Side-chain replacements in a minibinder directed at FliT

The target was the flagellar protein FliT from Nitrosomonadaceae. Its site was a largely helical surface, where aliphatic and aromatic side chains lay among charged ones. All structures and outcomes described here were predicted by computation, and none was measured in an experiment.

The target sequence was: MMMTSAENLAVFQSLSDLTGEMREAAQGSEWDRLAGLERRCAALVAQLESAEAVRLPQDMQRQKVELIHKILADDAAIREYTEPWIRQVQALLGTASRSRCVRQAYESGAWNF

The starting binder, with 63 residues and two helices facing the site, was: MSKKEEREAFRRRFKQILKELEELIENPDDPNAKIYKQLLKQVVALLGIANRFDRLVIIQRNS

Every replacement was made in the binder. Each mutant was compared with the template, meaning the best design up to that point, which it displaced only by scoring above it.

The first mutant, A45Y, changed an alanine in the second helix that rested against the target's Ala35. It scored below the template. No reliable binding arrangement emerged, so the idea that a tyrosine ring was too large for this space remained a conjecture.

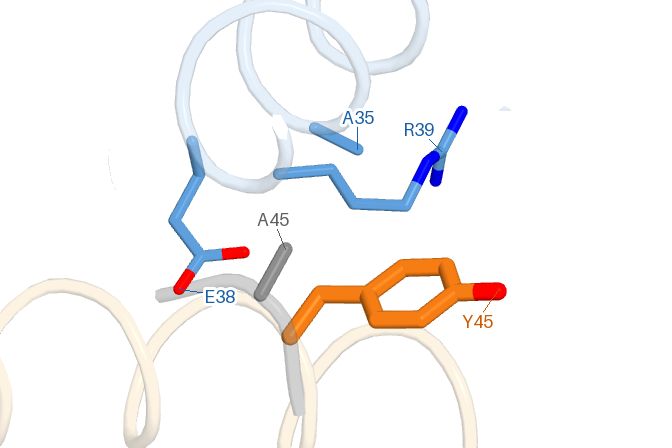
A45Y beside target Ala35, Glu38 and Arg39, with the old side chain in gray, the new one in orange and target residues in blue. Each close-up shows one of several predicted models, with close polar atoms joined by dashes; the text follows the consensus of the predictions, so the two can differ.

Q42N shortened a glutamine in the same helix that lay against the target's Trp31 and Trp85. Predicted affinity increased greatly, and this mutant became the template. Asn42 kept both tryptophan contacts, while the binder's Leu46 gained target Trp31 and Ile86, although some packing elsewhere was lost. An amide shorter by one methylene may have let the helix settle more snugly against the aromatic rings.

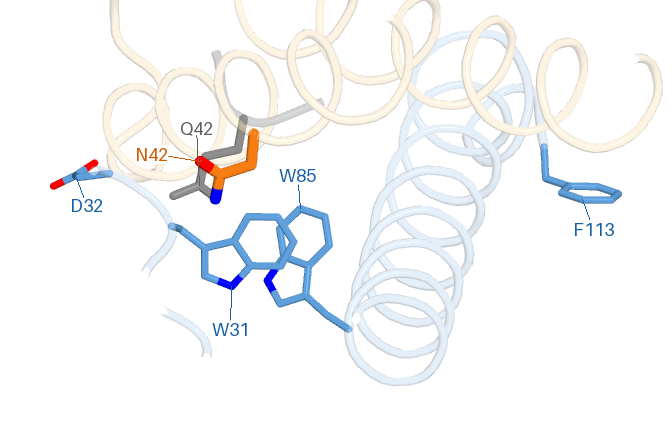
Q42N with target Trp31, Asp32, Trp85 and Phe113.

G48A added a methyl group where glycine had only grazed the target's Glu38. Computed binding went down. Ala48 did pack against Glu38, but the binder's Ala45 lost that residue, and its Gln38 lost a hydrogen bond to target Asp32. The methyl may have nudged the helix out of position.

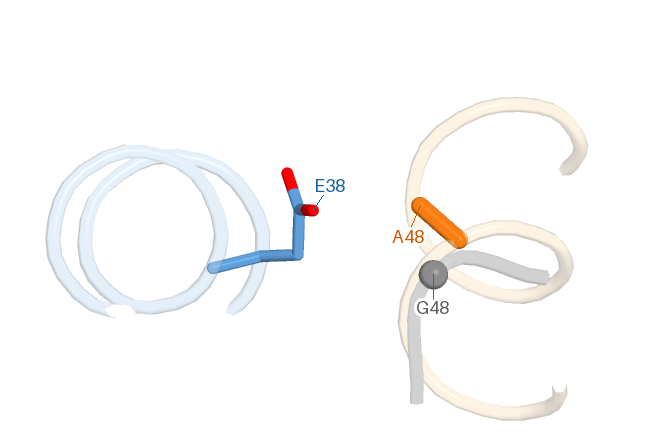
G48A with target Glu38.

In L56V, the residue replaced was a leucine in light contact with the target's Phe12, Leu15, Ile71 and Leu72. The mutant scored below the template. Valine only brushed target Val45, Ile68 and Ile71. Its shorter reach and weaker preference for helices probably made it a poorer fit for this hydrophobic patch.

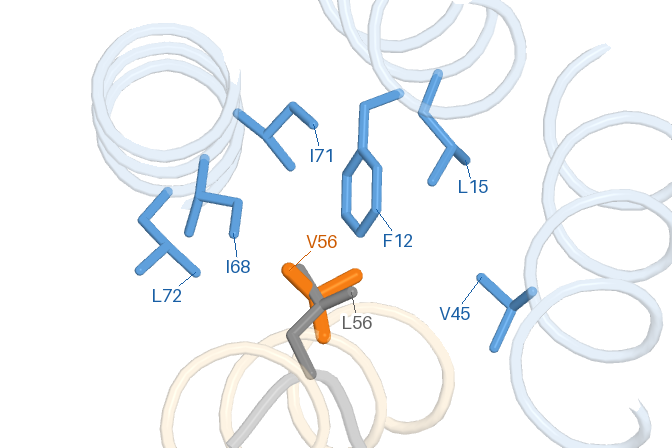
L56V with target Phe12, Leu15, Val45, Ile68, Ile71 and Leu72.

A45N placed an amide where alanine now touched both Ala35 and Glu38 of the target. Predicted affinity decreased. Asn45 retained only Ala35 and formed no hydrogen bond to the target, so the likely cost was partial burial of a polar group without a partner.

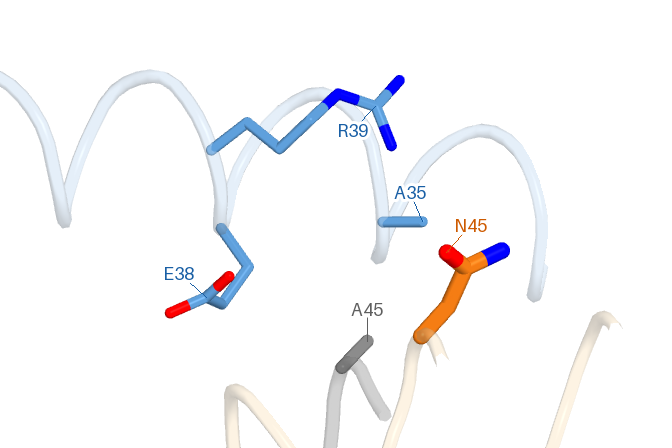
A45N with target Ala35, Glu38 and Arg39.

L24A trimmed a leucine in the first helix that made only marginal contact with the target's Leu93. Computed binding went down sharply. Ala24 grazed target Arg100, and the binder's Leu46 lost target Trp31. These small changes did not explain so large a fall, though a longer side chain may have helped support the binder's own fold.

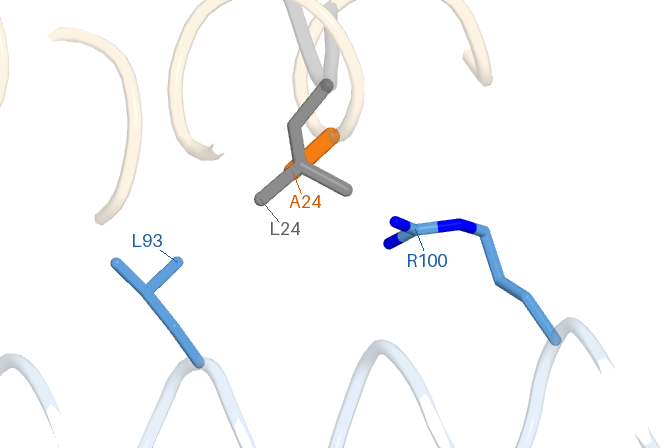
L24A with target Leu93 and Arg100.

N42H put an imidazole ring in place of the asparagine lying against the target's Trp31 and Trp85. This mutant scored below the template. His42 kept both contacts and added a hydrogen bond to target Asp32, but the binder's Gln38 lost its own bond to that residue, as did its Arg13 to target Gln90. Taken with the glutamine result, this suggested that compactness mattered more here than a new polar contact.

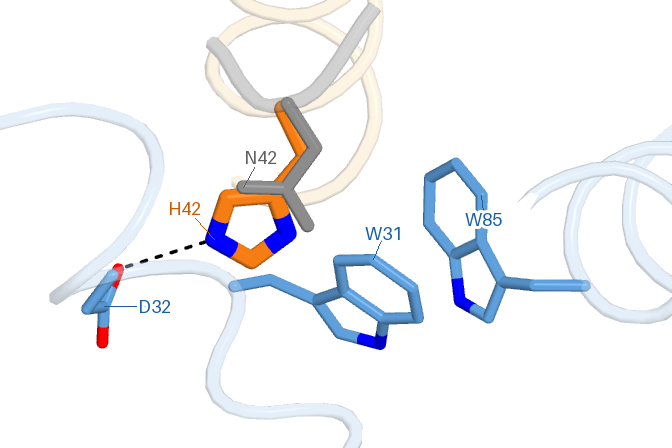
N42H with target Trp31, Asp32 and Trp85.

L24Q exchanged the leucine that skimmed target Leu93 for a polar residue of similar size. Predicted affinity was essentially unchanged. Gln24 made the same faint contact, and nothing else shifted. Since glutamine served where alanine had not, the position appeared to need length or bulk more than hydrophobicity.

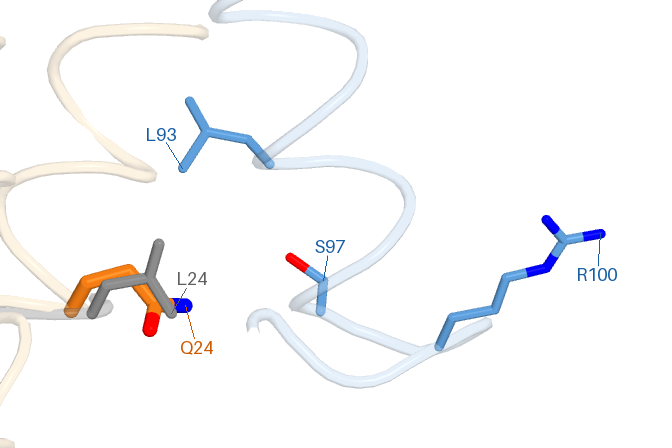
L24Q with target Leu93, Ser97 and Arg100.

R52V removed an arginine in the second helix that formed a salt bridge with the target's Asp75. Computed binding went up, and the replacement was carried forward. Val52 packed against target Cys41 and Ala42, while the binder's neighboring Phe53 gained target Thr19 and Ile71. A small nonpolar side chain probably suited these surroundings, where burying a long, charged one could have cost more than the salt bridge returned.

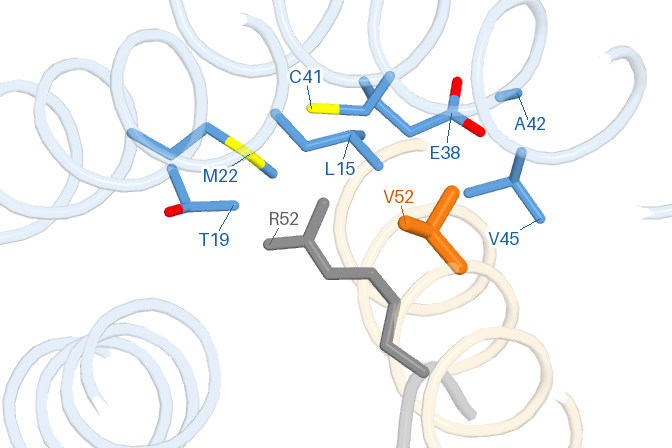
R52V with target Leu15, Thr19, Met22, Glu38, Cys41, Ala42 and Val45.

G48A was then made on the template containing Val52, with the glycine still barely reaching target Glu38. This time the mutant scored about level with the template. Ala48 again packed against Glu38, and the binder's Lys41 gained a salt bridge to target Asp32, but contacts with target Ala35 and Cys41 disappeared. In both settings the methyl seemed to trade contacts without net benefit.

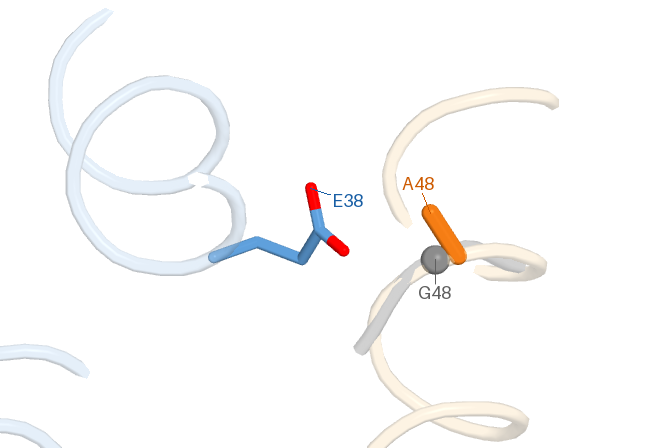
G48A with target Glu38.

I49V took a methyl group from an isoleucine seated against the target's Met22, Leu34 and Glu38. Computed binding hardly moved. Val49 kept all of these partners, which suggested that either branched hydrophobic residue could fill the space adequately.

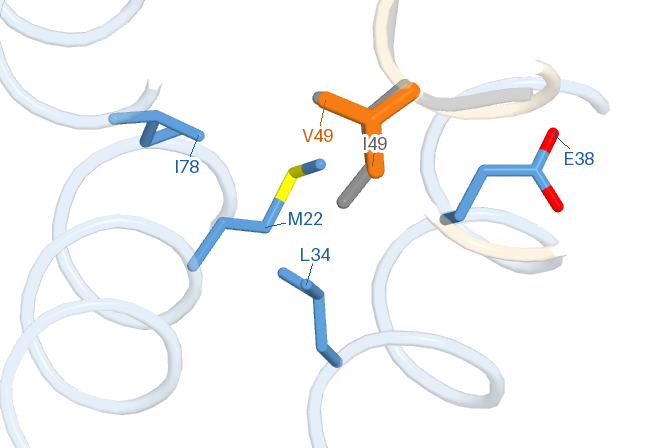
I49V with target Met22, Leu34, Glu38 and Ile78.

F10D introduced an acid into the first helix, where phenylalanine had lain against the target's Arg79. Predicted affinity increased, making this mutant the template. Asp10 itself showed only a nominally unfavorable approach to target Glu83. However, the binder's Glu6 gained a salt bridge to target Arg79, and its Ser63 a hydrogen bond to target Lys64. Removing the ring may have freed Arg79 to pair with Glu6, and a negative charge may have suited the many basic residues nearby.

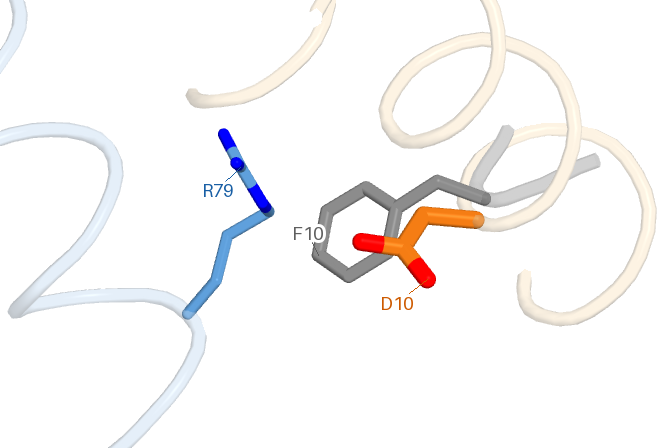
F10D with target Arg79.

A45I enlarged the alanine against target Ala35 while keeping it nonpolar. The mutant scored much the same as the template and was not retained. Ile45 reached target Trp31 and Leu34 as well as Ala35, but the binder's Ser63 lost its hydrogen bond. The position apparently accepted aliphatic bulk more readily than tyrosine or asparagine, although those had been tested on earlier templates.

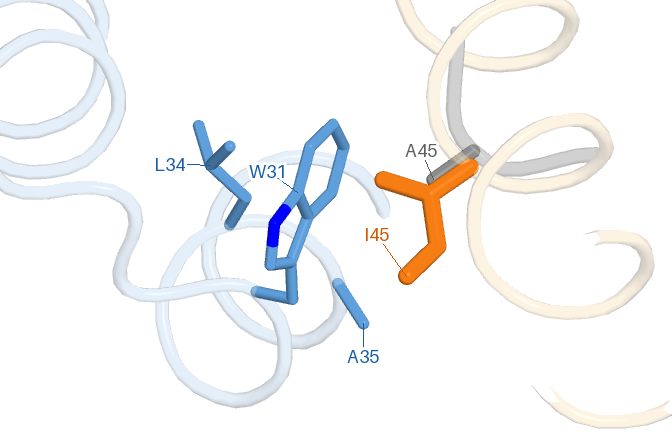
A45I with target Trp31, Leu34 and Ala35.

E6Q neutralized the glutamate paired with the target's Arg79. There was no appreciable change in predicted affinity. Gln6 only grazed the arginine, while the binder's Leu46 regained target Ile86. The salt bridge therefore seemed dispensable, and was unlikely to be the whole explanation for the gain from F10D.

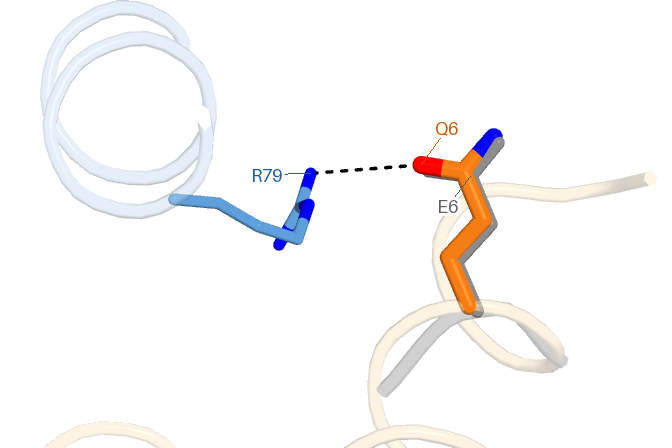
E6Q with target Arg79.

D10W placed a large aromatic residue where aspartate had sat close to the target's Glu83. Computed binding went down. Trp10 packed against target Arg79 and Ile86, while the binder's Ile17 lost Ile86. With both phenylalanine and tryptophan scoring below aspartate, this charged part of the site appeared to prefer a small acidic residue to a ring, even a ring making more contact.

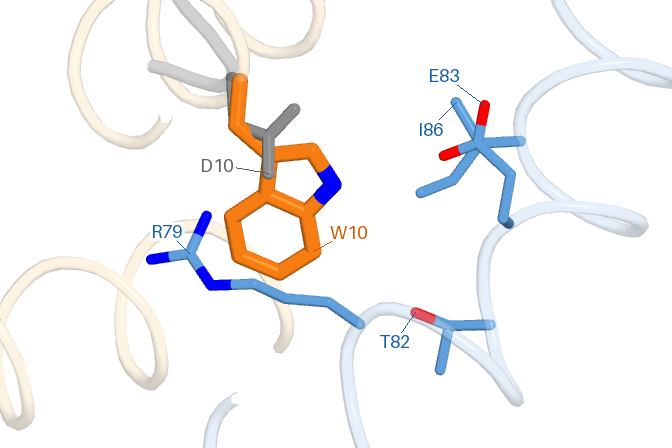
D10W with target Arg79, Thr82, Glu83 and Ile86.

R7K altered an arginine in the first helix that formed a salt bridge with the target's Asp75 and lay near its like-charged Arg79. The mutant scored on a par with the template. Lys7 preserved both relationships, although the binder's Glu6 lost its salt bridge. Either basic side chain seemed adequate here.

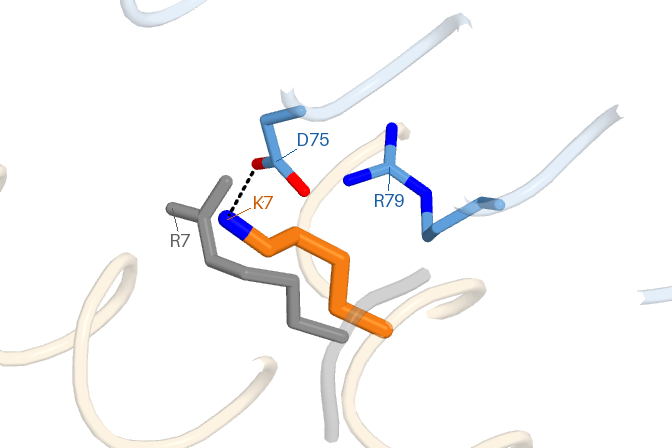
R7K with target Asp75 and Arg79.

I35W replaced an isoleucine in the second helix that nestled among the target's Val102, Tyr106, Trp111 and Phe113. Predicted affinity stayed about the same. Yet Trp35 made no stable contact with the target, and nearby binder residues lost their hold on target Arg98, Ser99 and Val102. The contacts did not account for this tolerance, unless the target's C-terminal region contributed little.

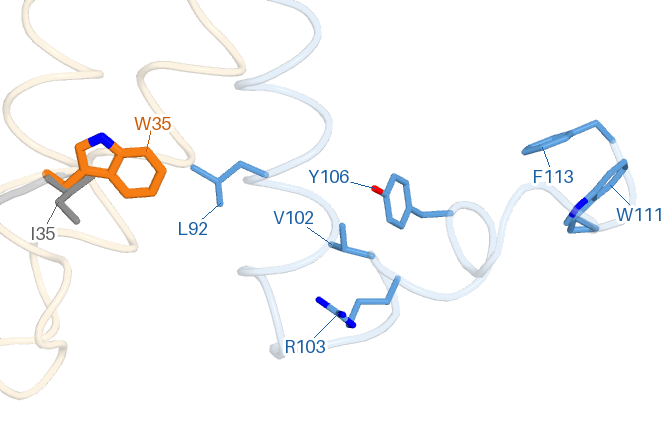
I35W with target Leu92, Val102, Arg103, Tyr106, Trp111 and Phe113.

L39N substituted a short amide for a leucine touching the target's Trp85, Val89, Trp111 and Phe113. Computed binding was again little changed. Asn39 retained only Trp85, while the binder's Ile17 and Glu20 gained target Leu93. Adjustments along the first helix may have compensated, or the lost contacts may have been worth little.

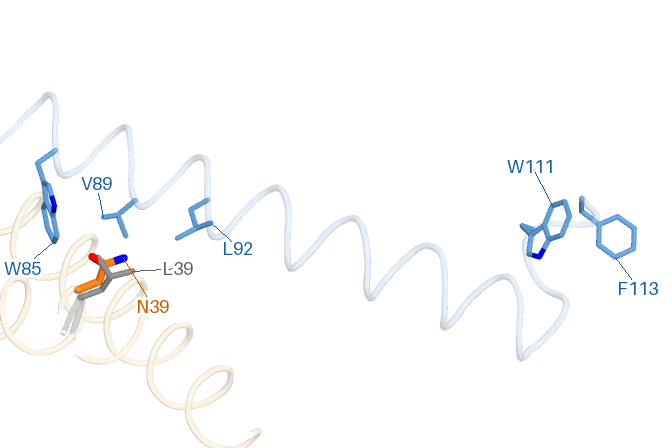
L39N with target Trp85, Val89, Leu92, Trp111 and Phe113.

The best design overall combined Q42N, R52V and F10D. It scored far above the starting binder, and its interface was predicted with confidence.

Its sequence was: MSKKEEREADRRRFKQILKELEELIENPDDPNAKIYKQLLKNVVALLGIANVFDRLVIIQRNS

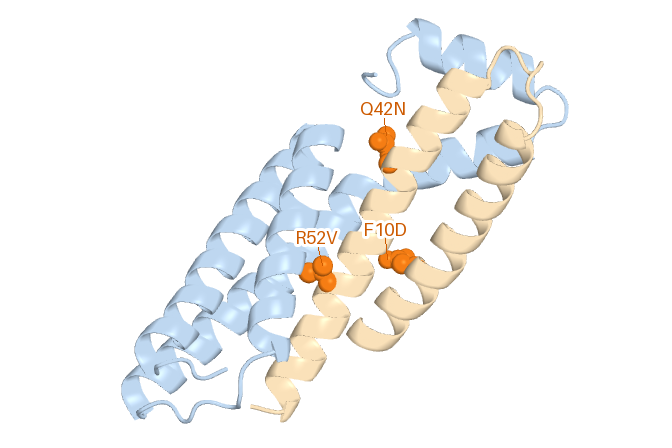
The final complex, with the target in pale blue, the binder in pale orange and the side chains that differ from the start as orange spheres.

For this target, the predictions favored a closely fitting second helix, with a compact asparagine at binder position 42 against target Trp31 and Trp85, and a small nonpolar valine at position 52 against target Glu38 and Ala42. Binder position 49 accepted isoleucine or valine, position 45 alanine or isoleucine, and position 56 preferred leucine to valine. The binder's Phe14, Ile17, Leu21, Leu46 and Phe53 also supplied hydrophobic packing, although they were never varied. In the first helix, the predictions favored aspartate at position 10, near target Arg79 and Glu83, and a side chain as substantial as leucine or glutamine at position 24. Binder positions 6, 7, 35 and 39 tolerated the replacements tried, while alanine at 48 offered nothing over glycine. The choices to avoid, by the same predictions, were aromatic rings at 10, alanine at 24, glutamine or histidine at 42, tyrosine or asparagine at 45, and arginine at 52. Side chains whose size and polarity matched their surroundings were favored over those that merely added a contact or a salt bridge.